The starting design was a nanobody modelled against an HxlR family transcriptional regulator from Bacilli. Its CDR1 and CDR2 rested mostly on target helices, while CDR3 ran along a neighbouring loop. Every structure and binding outcome here was predicted, and none was measured.

Target sequence: MEETPSCRVETALEILTGKWKPSILLELITHDTLRFSELKRNLPNITQKMLTAQLRELELNDIVHREIYQVVPPRVEYSLTDYGKTLIPVLNAINAWGEKHVEHLAQKDMLQDTTPTLASSTSDSF

Starting nanobody: ELQLVESGGGLVQAGGSLTVSCAASGFDIELNSVGWSRQAPGKERELVAAITPLGETKYADTVKGRFTISRDNAKNTLYLQMNSLKPEDTAMYYCAKLRNRLRGEVDYWGQGTQVTVSG

Modelled complex:
């Protein structure tokens, strides 16, 4: 059997991308254990049905833990599993790259904003 | 078993500086939100500084600009550098593993270390 390339970037991105999953993960990393209502409040414009579906998918992938407390009224809370927390170093690396990217673009804009070098014969944006 | 052991408290003159530390065991501070709370005599505990697994920090308005939270993940240790100390900063300082950062709920407290600021 030929050795099959083992590249799981697309598999990881299925968990880490989309309109809501990254934001849900960041909320749970930032705020730890959250009630459904707290998640919904911090994710503007998500519907209750969509948030439920996203949390269920993350639960089925063992990323999110759902805990139900037998109180009146019943309380449901969400947190990252221990397995889900293994995404934290990955997200830290993505964030670090994003910060450097913003710095890179800002420096590129400063160099392009150097008026005497580029504007000698042509009028540019002022 | 979770343990949080604070140290470095003591008596300091107003305007002075002090660093308190918290050695954690039973969980990774790198993977959890952690922070410092304080309780002055006759007052409720208040969360004064917190840091998330992604490195985002938050401070109470009463300490912002004077206190700095930091961590050494290799030593599993949390720090609070306190500068420009005032008598009203006198309190028992507790290391905390956070449960809900929005409500200031805490999973586990340390035993605390006393910081006393004299005028």
């Amino acid at each position: 059997m030929e050795e099959t390339p083992s590249c799981r970037v697309e598999t990881a991105l299925e968990i880490l991308t989309g309109k809501w999953k990254p934001s849900i993960l960041l909320e749970l990393i930032t705020h730890d254990t959250l009630r459904f209502s707290e998640l919904k409040r911090n994710l503007p414009n998500i519907t209750q049905k969509m948030l439920t579906a996203q949390l269920r998918e993350l639960e089925l992938n063992d990323i999110v833990h759902r805990e139900i407390y037998q109180v009146v009224p019943p309380r449901v809370e969400y947190s990252l599993t221990d397995y889900g927390k293994t995404l934290i170093p990955v997200l830290n690396a993505i964030n670090a790259w994003g910060e450097k990217h913003v710095e890179h673009l800002a420096q590129k804009d400063m160099l392009q904003d150097t008026t005497p070098t580029l504007a000698s014969s042509t009028s540019d944006s002022f | 078993e979770l343990q949080l052991v604070e140290s470095g408290g003591g008596l300091v003159q107003a305007g002075g500086s002090l660093t308190v530390s918290c050695a954690a065991s039973g969980f990774d501070i790198e993977l959890n939100s952690v922070g410092w709370s304080r309780q002055a005599p006759g007052k409720e505990r208040e969360l004064v500084a917190a840091i998330t697994p992604l490195g985002e920090t938050k401070y109470a308005d009463t300490v912002k600009g004077r206190f700095t939270i930091s961590r050494d993940n290799a030593k599993n240790t949390l720090y609070l550098q306190m500068n420009s100390l005032k008598p009203e900063d006198t309190a028992m300082y507790y290391c905390a593993k956070l449960r809900n950062r929005l409500r200031g709920e805490v999973d586990y407290w340390g035993q605390g270390t006393q910081v006393t600021v004299s005028g």

Numbering is sequential along each chain and follows no antibody scheme. Binder L31, P53 and L54 covered a largely nonpolar patch made of target I29, I88, P89, L91 and N92. Beside it, binder N32 hydrogen bonded to target K85, and binder S33 and T52 met target T30. In CDR3, binder R99 to R103 followed the target stretch from T30 to R35 and reached target E38, Y69 and E77. Each variant was compared with the parent sequence, the best design up to that point.

The first variant changed N to D at position 100 and L to P at position 102. The asparagine had hydrogen bonded to the target's T33 backbone and E38, and the leucine had lain against target H31, L34 and E38. Computed binding fell sharply, and no reliable pose emerged. Aspartate may have repelled E38, and proline may have distorted the loop.

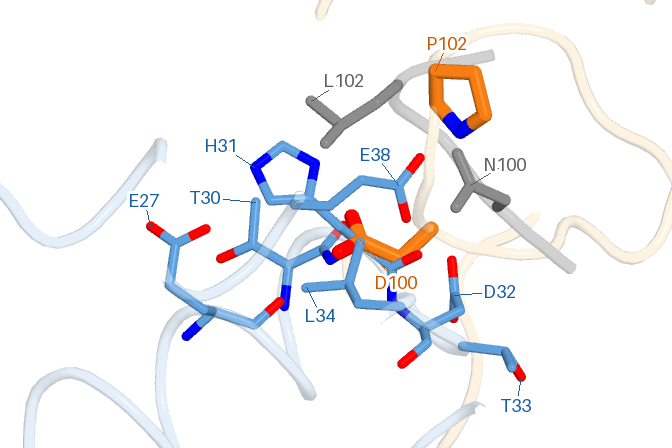
N to D at position 100 and L to P at position 102, laid onto the parent's pose near target H31, T33, L34 and E38, with old side chains gray, new ones orange and target residues blue. The close-ups each come from a single predicted structure, whose polar contacts are dashed; only those that persist from model to model count as bonds in the text.

The second combined L to F at position 54, where leucine had touched target I29, L91 and N92, with the same L to P at position 102. It was predicted to bind far worse and could not be placed with confidence. The shared proline was a natural suspect, though it was never tried alone.

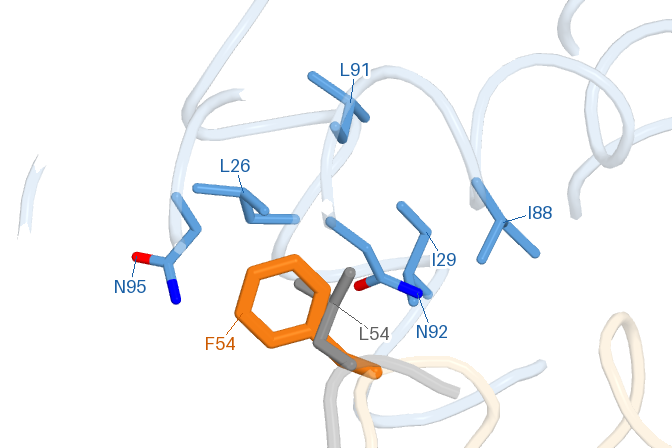
L to F at position 54, among target L26, I29, I88, L91 and N92.

Next came R to P at position 99 and R to Y at position 101. Binder R99 had paired backbones with target T33, hydrogen bonded to target Y69 and formed a salt bridge with target E77. Binder R101 had rested on target T30 and H31, pairing backbones with the latter. Computed binding went far down, leaving no dependable pose. Proline has neither a backbone NH nor a charge, so it probably could not take over the role of R99.

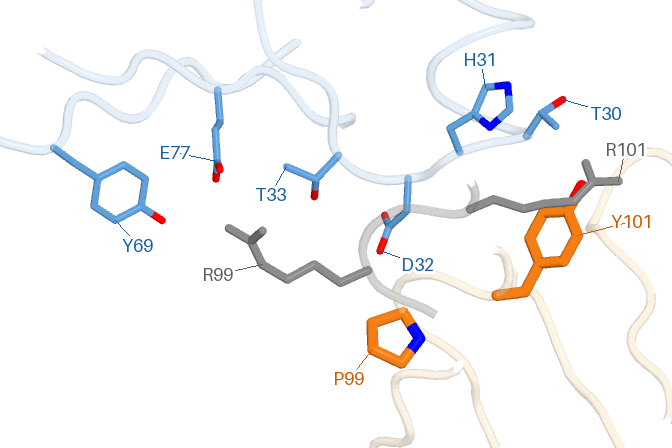
R to P at position 99 and R to Y at position 101, with target H31, T33, Y69 and E77.

The same arginines were then replaced differently, R to L at position 99 and R to H at position 101. This variant was also predicted to bind far worse, with no trustworthy placement. Since no proline was involved, the loss of the arginine side chains, perhaps the one reaching target E77, became a likelier explanation.

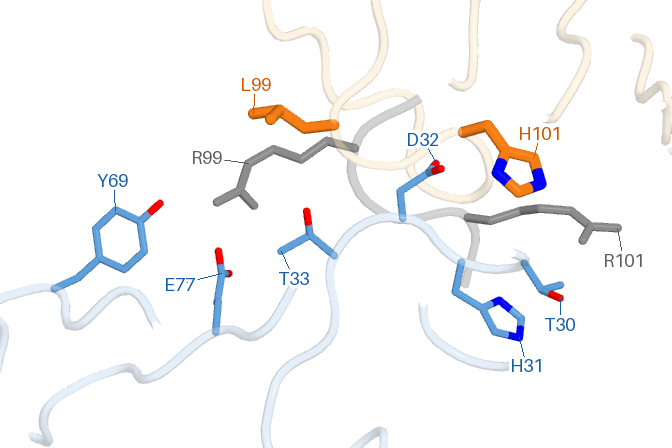
R to L at position 99 and R to H at position 101, with target H31, T33, Y69 and E77.

Another variant paired L to F at position 54, on the nonpolar patch, with R to F at position 101, beside target T30 and H31. Computed binding went down. Binder F54 added contacts with target L26 and I88, while binder F101 stayed on target H31 but moved its backbone hydrogen bond to target D32. Binder P53 lost its backbone hydrogen bond to target N92, binder N100 its bond to target E38, and binder L102 its contact with target L34. The rings may have gained packing by displacing their neighbours.

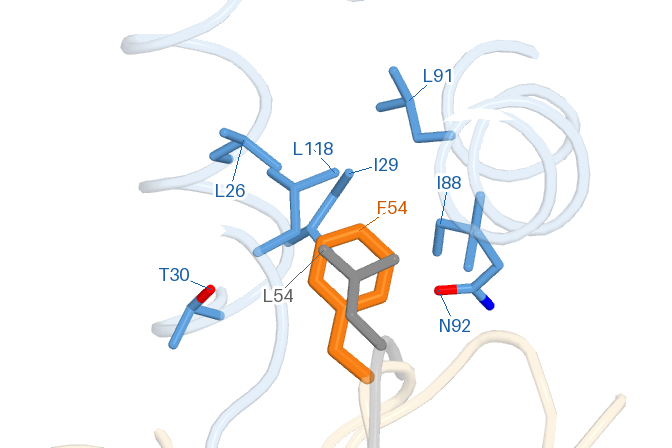
L to F at position 54, with target L26, I29, I88, L91 and N92.

R to K at position 103 altered a residue that had formed a salt bridge with target E38 while lying against the like-charged target R35. The variant was predicted to bind worse. Lysine kept the bridge and stayed near R35 but no longer packed against it, and binder R101 and L102 lost packing too. Charge alone was apparently insufficient, and arginine's broad, flat tip may have helped seat the loop.

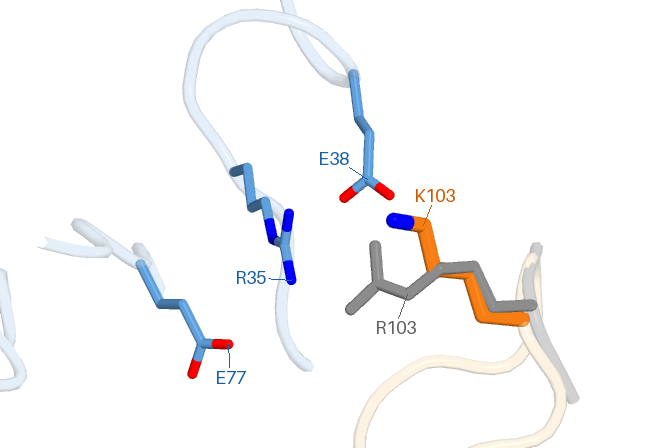
R to K at position 103, near target R35, E38 and E77.

L to Y at position 54, against target I29, L91 and N92, came with L to I at position 98, which had only grazed target D32. Computed binding dropped. The tyrosine reached target L26 but left target L91, the isoleucine remained marginal, and binder R101 slipped off target T30. Binder K97 also came near the like charge of target K85. A bulky ring with a polar tip probably suited the nonpolar patch poorly.

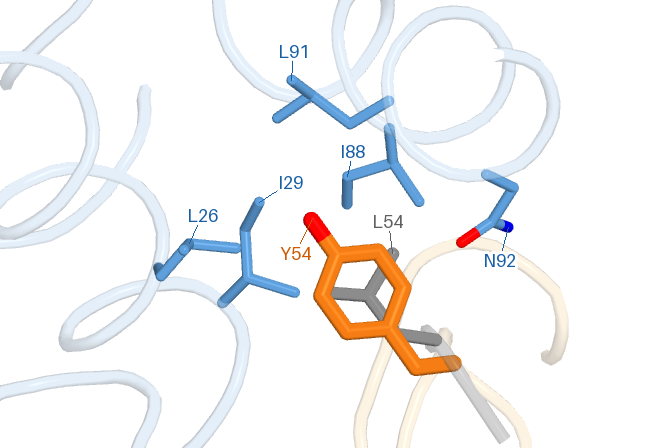
L to Y at position 54, with target L26, I29, L91 and N92.

The next variant made L to R at position 31, which had touched target I88 and P89, and L to M at position 54 on the same patch. Computed binding was about unchanged, so the starting design remained the parent sequence. The arginine lay along target K85, T86 and I88, and the methionine reproduced the old leucine's contacts. Both flexible chains seemed to be accommodated, although opposing effects could have cancelled.

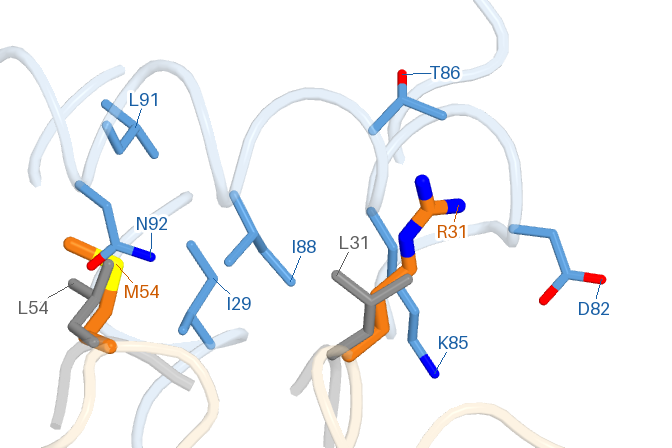
L to R at position 31 and L to M at position 54, with target I29, K85, T86, I88 and L91.

N to F at position 100 replaced, on its own, the residue that had linked the target's T33 backbone and E38. A large fall in computed binding followed, without a credible pose. Phenylalanine is bigger and its side chain cannot make those hydrogen bonds, which suggested that this site needed a small, neutral donor.

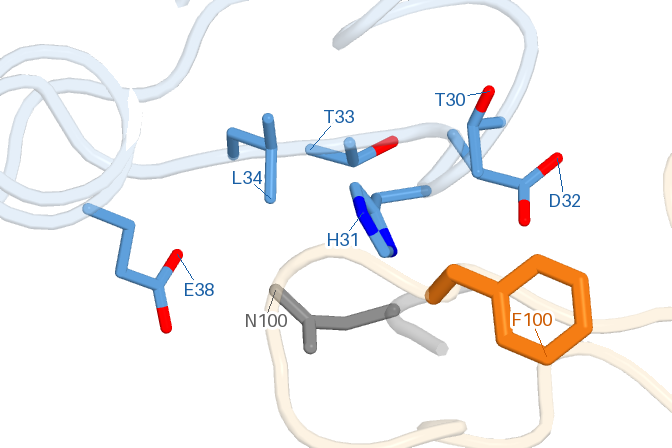
N to F at position 100, laid onto the parent's pose near target T33, L34 and E38.

L to M at position 54 was then combined with R to L at position 101. The old residues had contacted target I29, L91 and N92, and target T30 and H31, respectively. Computed binding went up, and this variant became the parent sequence. Binder M54 kept the leucine's contacts and added target L26. Binder L101 lay on target H31 and F126, and the target's tail also met binder L47, A50 and K58. Meanwhile binder S33 lost its hydrogen bonds to target D32, and binder R103 its packing on target R35. Broader nonpolar contact may have outweighed those losses, but neither replacement could be credited alone.

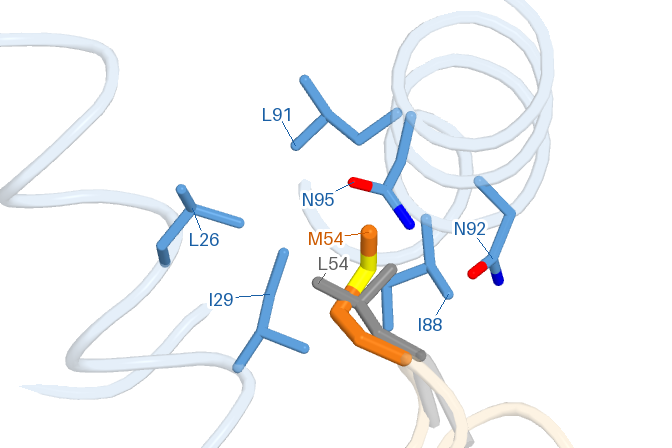
L to M at position 54, among target L26, I29, L91 and N92.

L to I at position 98 was tried by itself, at the fringe of target D32. Predicted binding held about level, and the replacement was not kept. Isoleucine made the same glancing contact, as might be expected of a similar side chain at the edge of an interface.

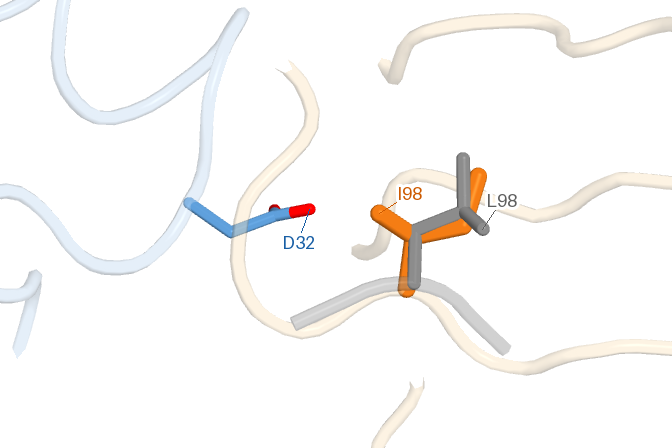
L to I at position 98, beside target D32.

D to A at position 107 changed a CDR3 residue with no lasting target contact. The variant was predicted to bind better and became the parent sequence. Alanine made no steady contact either, and binder K58 lost its touch on target D124, so the contacts did not explain the gain. An effect on loop shape or overall charge was possible.

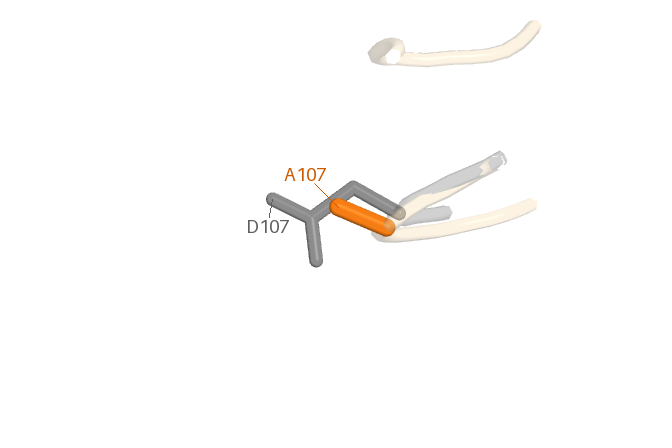
D to A at position 107, with no target residue close enough to draw.

S to T at position 33 was paired with P to V at position 53. The serine had hydrogen bonded to the backbone of target T30. The proline had sat on target I29 and I88, with its backbone bonded to target N92. Computed binding fell steeply. Threonine kept the serine's bond and valine kept the proline's packing, but the bond to N92 disappeared and binder M54 withdrew from target L26 and L91. Proline's rigidity may have been holding CDR2 in position, though the threonine could also have contributed.

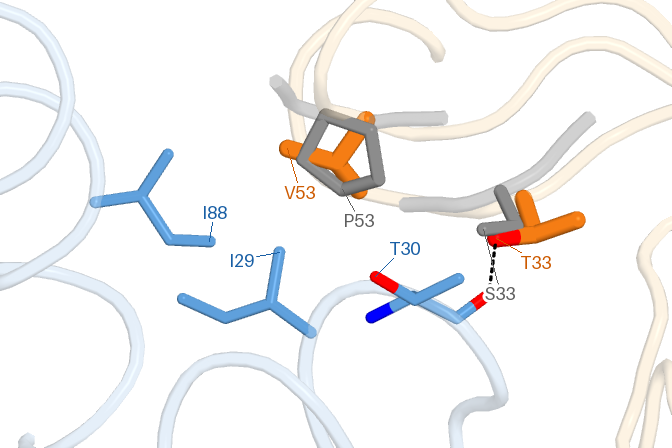
S to T at position 33 and P to V at position 53, with target I29, T30 and I88.

L to Y at position 31 and M to F at position 54 followed. In this parent sequence the leucine touched target K85 and I88, and the methionine target L26, I29, L91 and N92. The pair was predicted to bind worse. The tyrosine lay on target I88 and P89, the phenylalanine added target I88, and binder R103 gained a salt bridge to target E77. However, binder P53 again lost its bond to target N92, hinting that a ring at position 54 shifted the adjacent backbone.

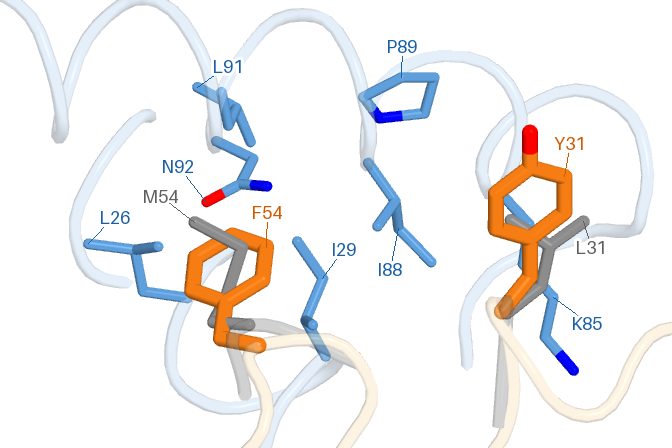
L to Y at position 31 and M to F at position 54, with target I29, I88, P89 and N92.

L to W at position 102 and R to E at position 103 replaced the leucine on target H31, L34 and E38 and the arginine bridged to E38. Computed binding declined. The tryptophan touched target H31 and N42, leaving L34, while the glutamate found target R41 but sat near the like charge of E38. Binder R99 and N100 lost hydrogen bonds to target Y69 and T33, respectively. Bulk, charge reversal or both had probably pulled CDR3 out of alignment.

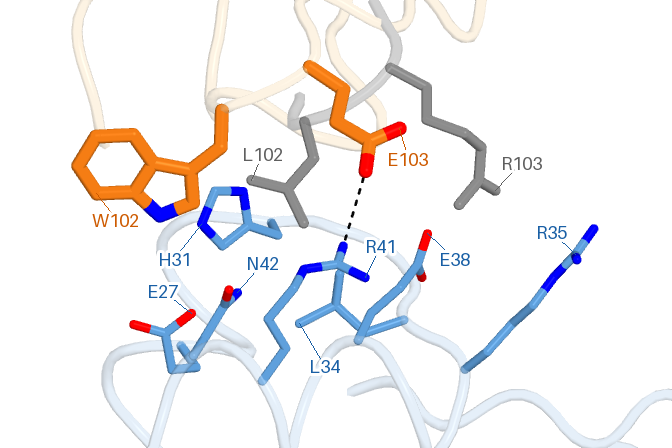
L to W at position 102 and R to E at position 103, with target H31, L34, E38, R41 and N42.

E to S at position 30 was combined with L to I at position 98. The old residues had only brushed target I88 and D32, respectively. Computed binding rose, and both replacements entered the parent sequence. The new residues were just as peripheral, so the contacts offered no explanation. Because the isoleucine alone had been neutral in an earlier parent, the serine was the likelier contributor, perhaps by removing a negative charge.

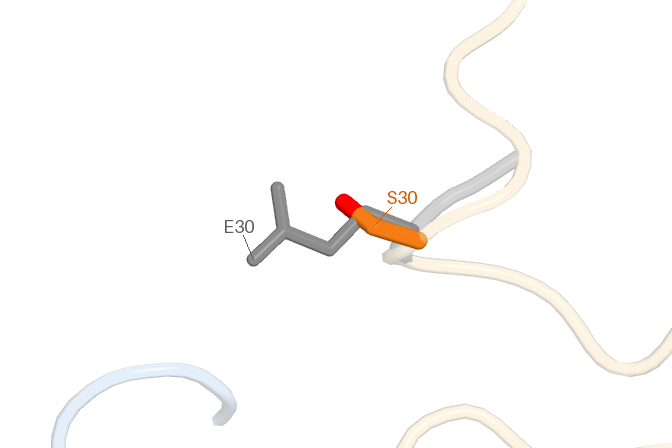
E to S at position 30, with no target residue near enough to show.

L to N at position 102 put a polar residue of similar size where leucine had met target H31, L34 and E38. The variant was predicted to bind far worse. Asparagine retained only the H31 contact. Together with the proline and tryptophan variants, this suggested that the site needed both the nonpolar character and the shape of leucine.

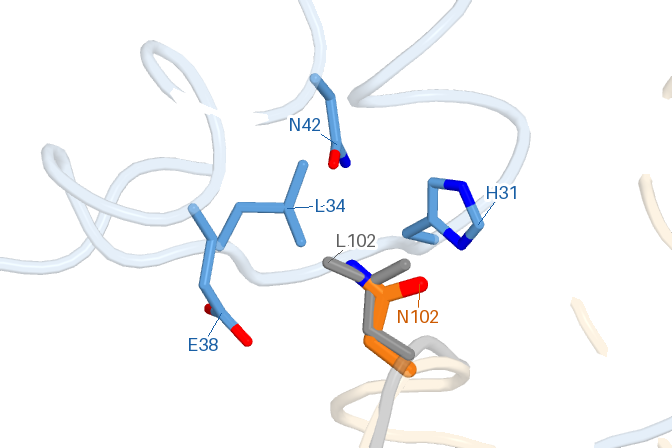
L to N at position 102, with target H31, L34, E38 and N42.

L to F at position 31, on target K85 and I88, was tried with M to F at position 54, on target L26, I29, L91 and N92. Computed binding went down. The rings kept those contacts and added target P89 and I88, respectively, yet the bond from binder P53 to target N92 was lost once more. Extra packing apparently did not make up for a disturbed CDR2.

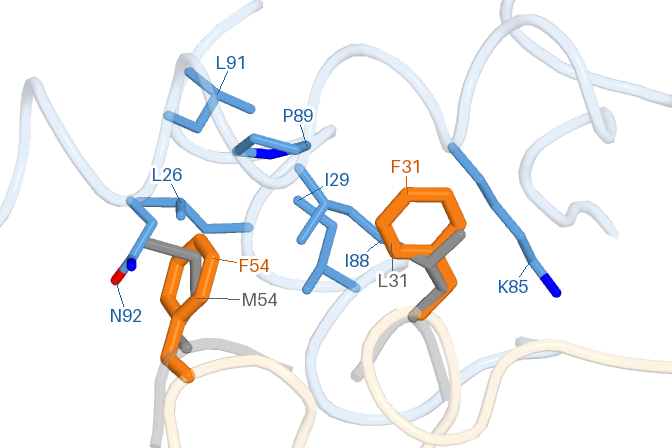
L to F at position 31 and M to F at position 54, with target I29, K85, I88, P89 and N92.

The best design overall carried E to S at position 30, L to M at position 54, L to I at position 98, R to L at position 101 and D to A at position 107. It was predicted to bind far better than the start, with a confidently modelled interface. Binder L101 lay on target T30 and H31 with the original backbone pairing, and the earlier contacts with the target's tail were absent.

Final nanobody: ELQLVESGGGLVQAGGSLTVSCAASGFDISLNSVGWSRQAPGKERELVAAITPMGETKYADTVKGRFTISRDNAKNTLYLQMNSLKPEDTAMYYCAKIRNLLRGEVAYWGQGTQVTVSG

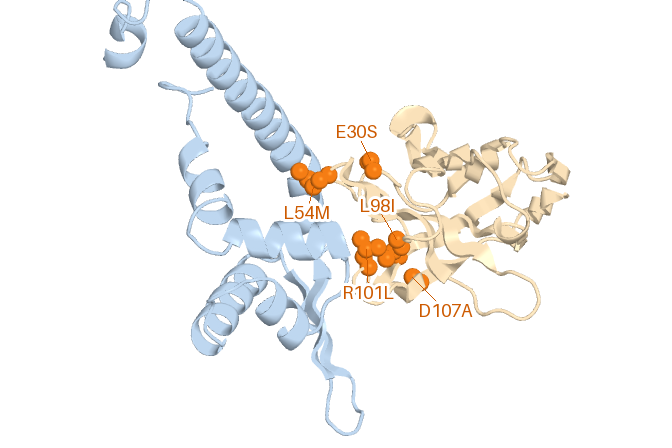
The whole final complex, with the target pale blue, the binder pale orange and side chains that differ from the start as orange spheres.

On the target's helical patch, the predictions favored aliphatic binder residues: leucine at 31, proline at 53 and a flexible methionine at 54, with the backbone bond to target N92 intact. Along the target loop they favored binder arginine at 99 for target Y69 and E77, asparagine at 100 for target T33 and E38, leucine at 102 against target L34, and arginine at 103 for target E38. Binder position 101 did not need a charge and accepted leucine. Computed binding also rose in variants that removed peripheral acidic residues, for reasons the contacts left open. The changes to avoid, though many were seen only in pairs, were aromatic rings at 31, 54 and 100 to 102, proline at 99 or 102, a small polar residue at 102, and acidic side chains facing target E38.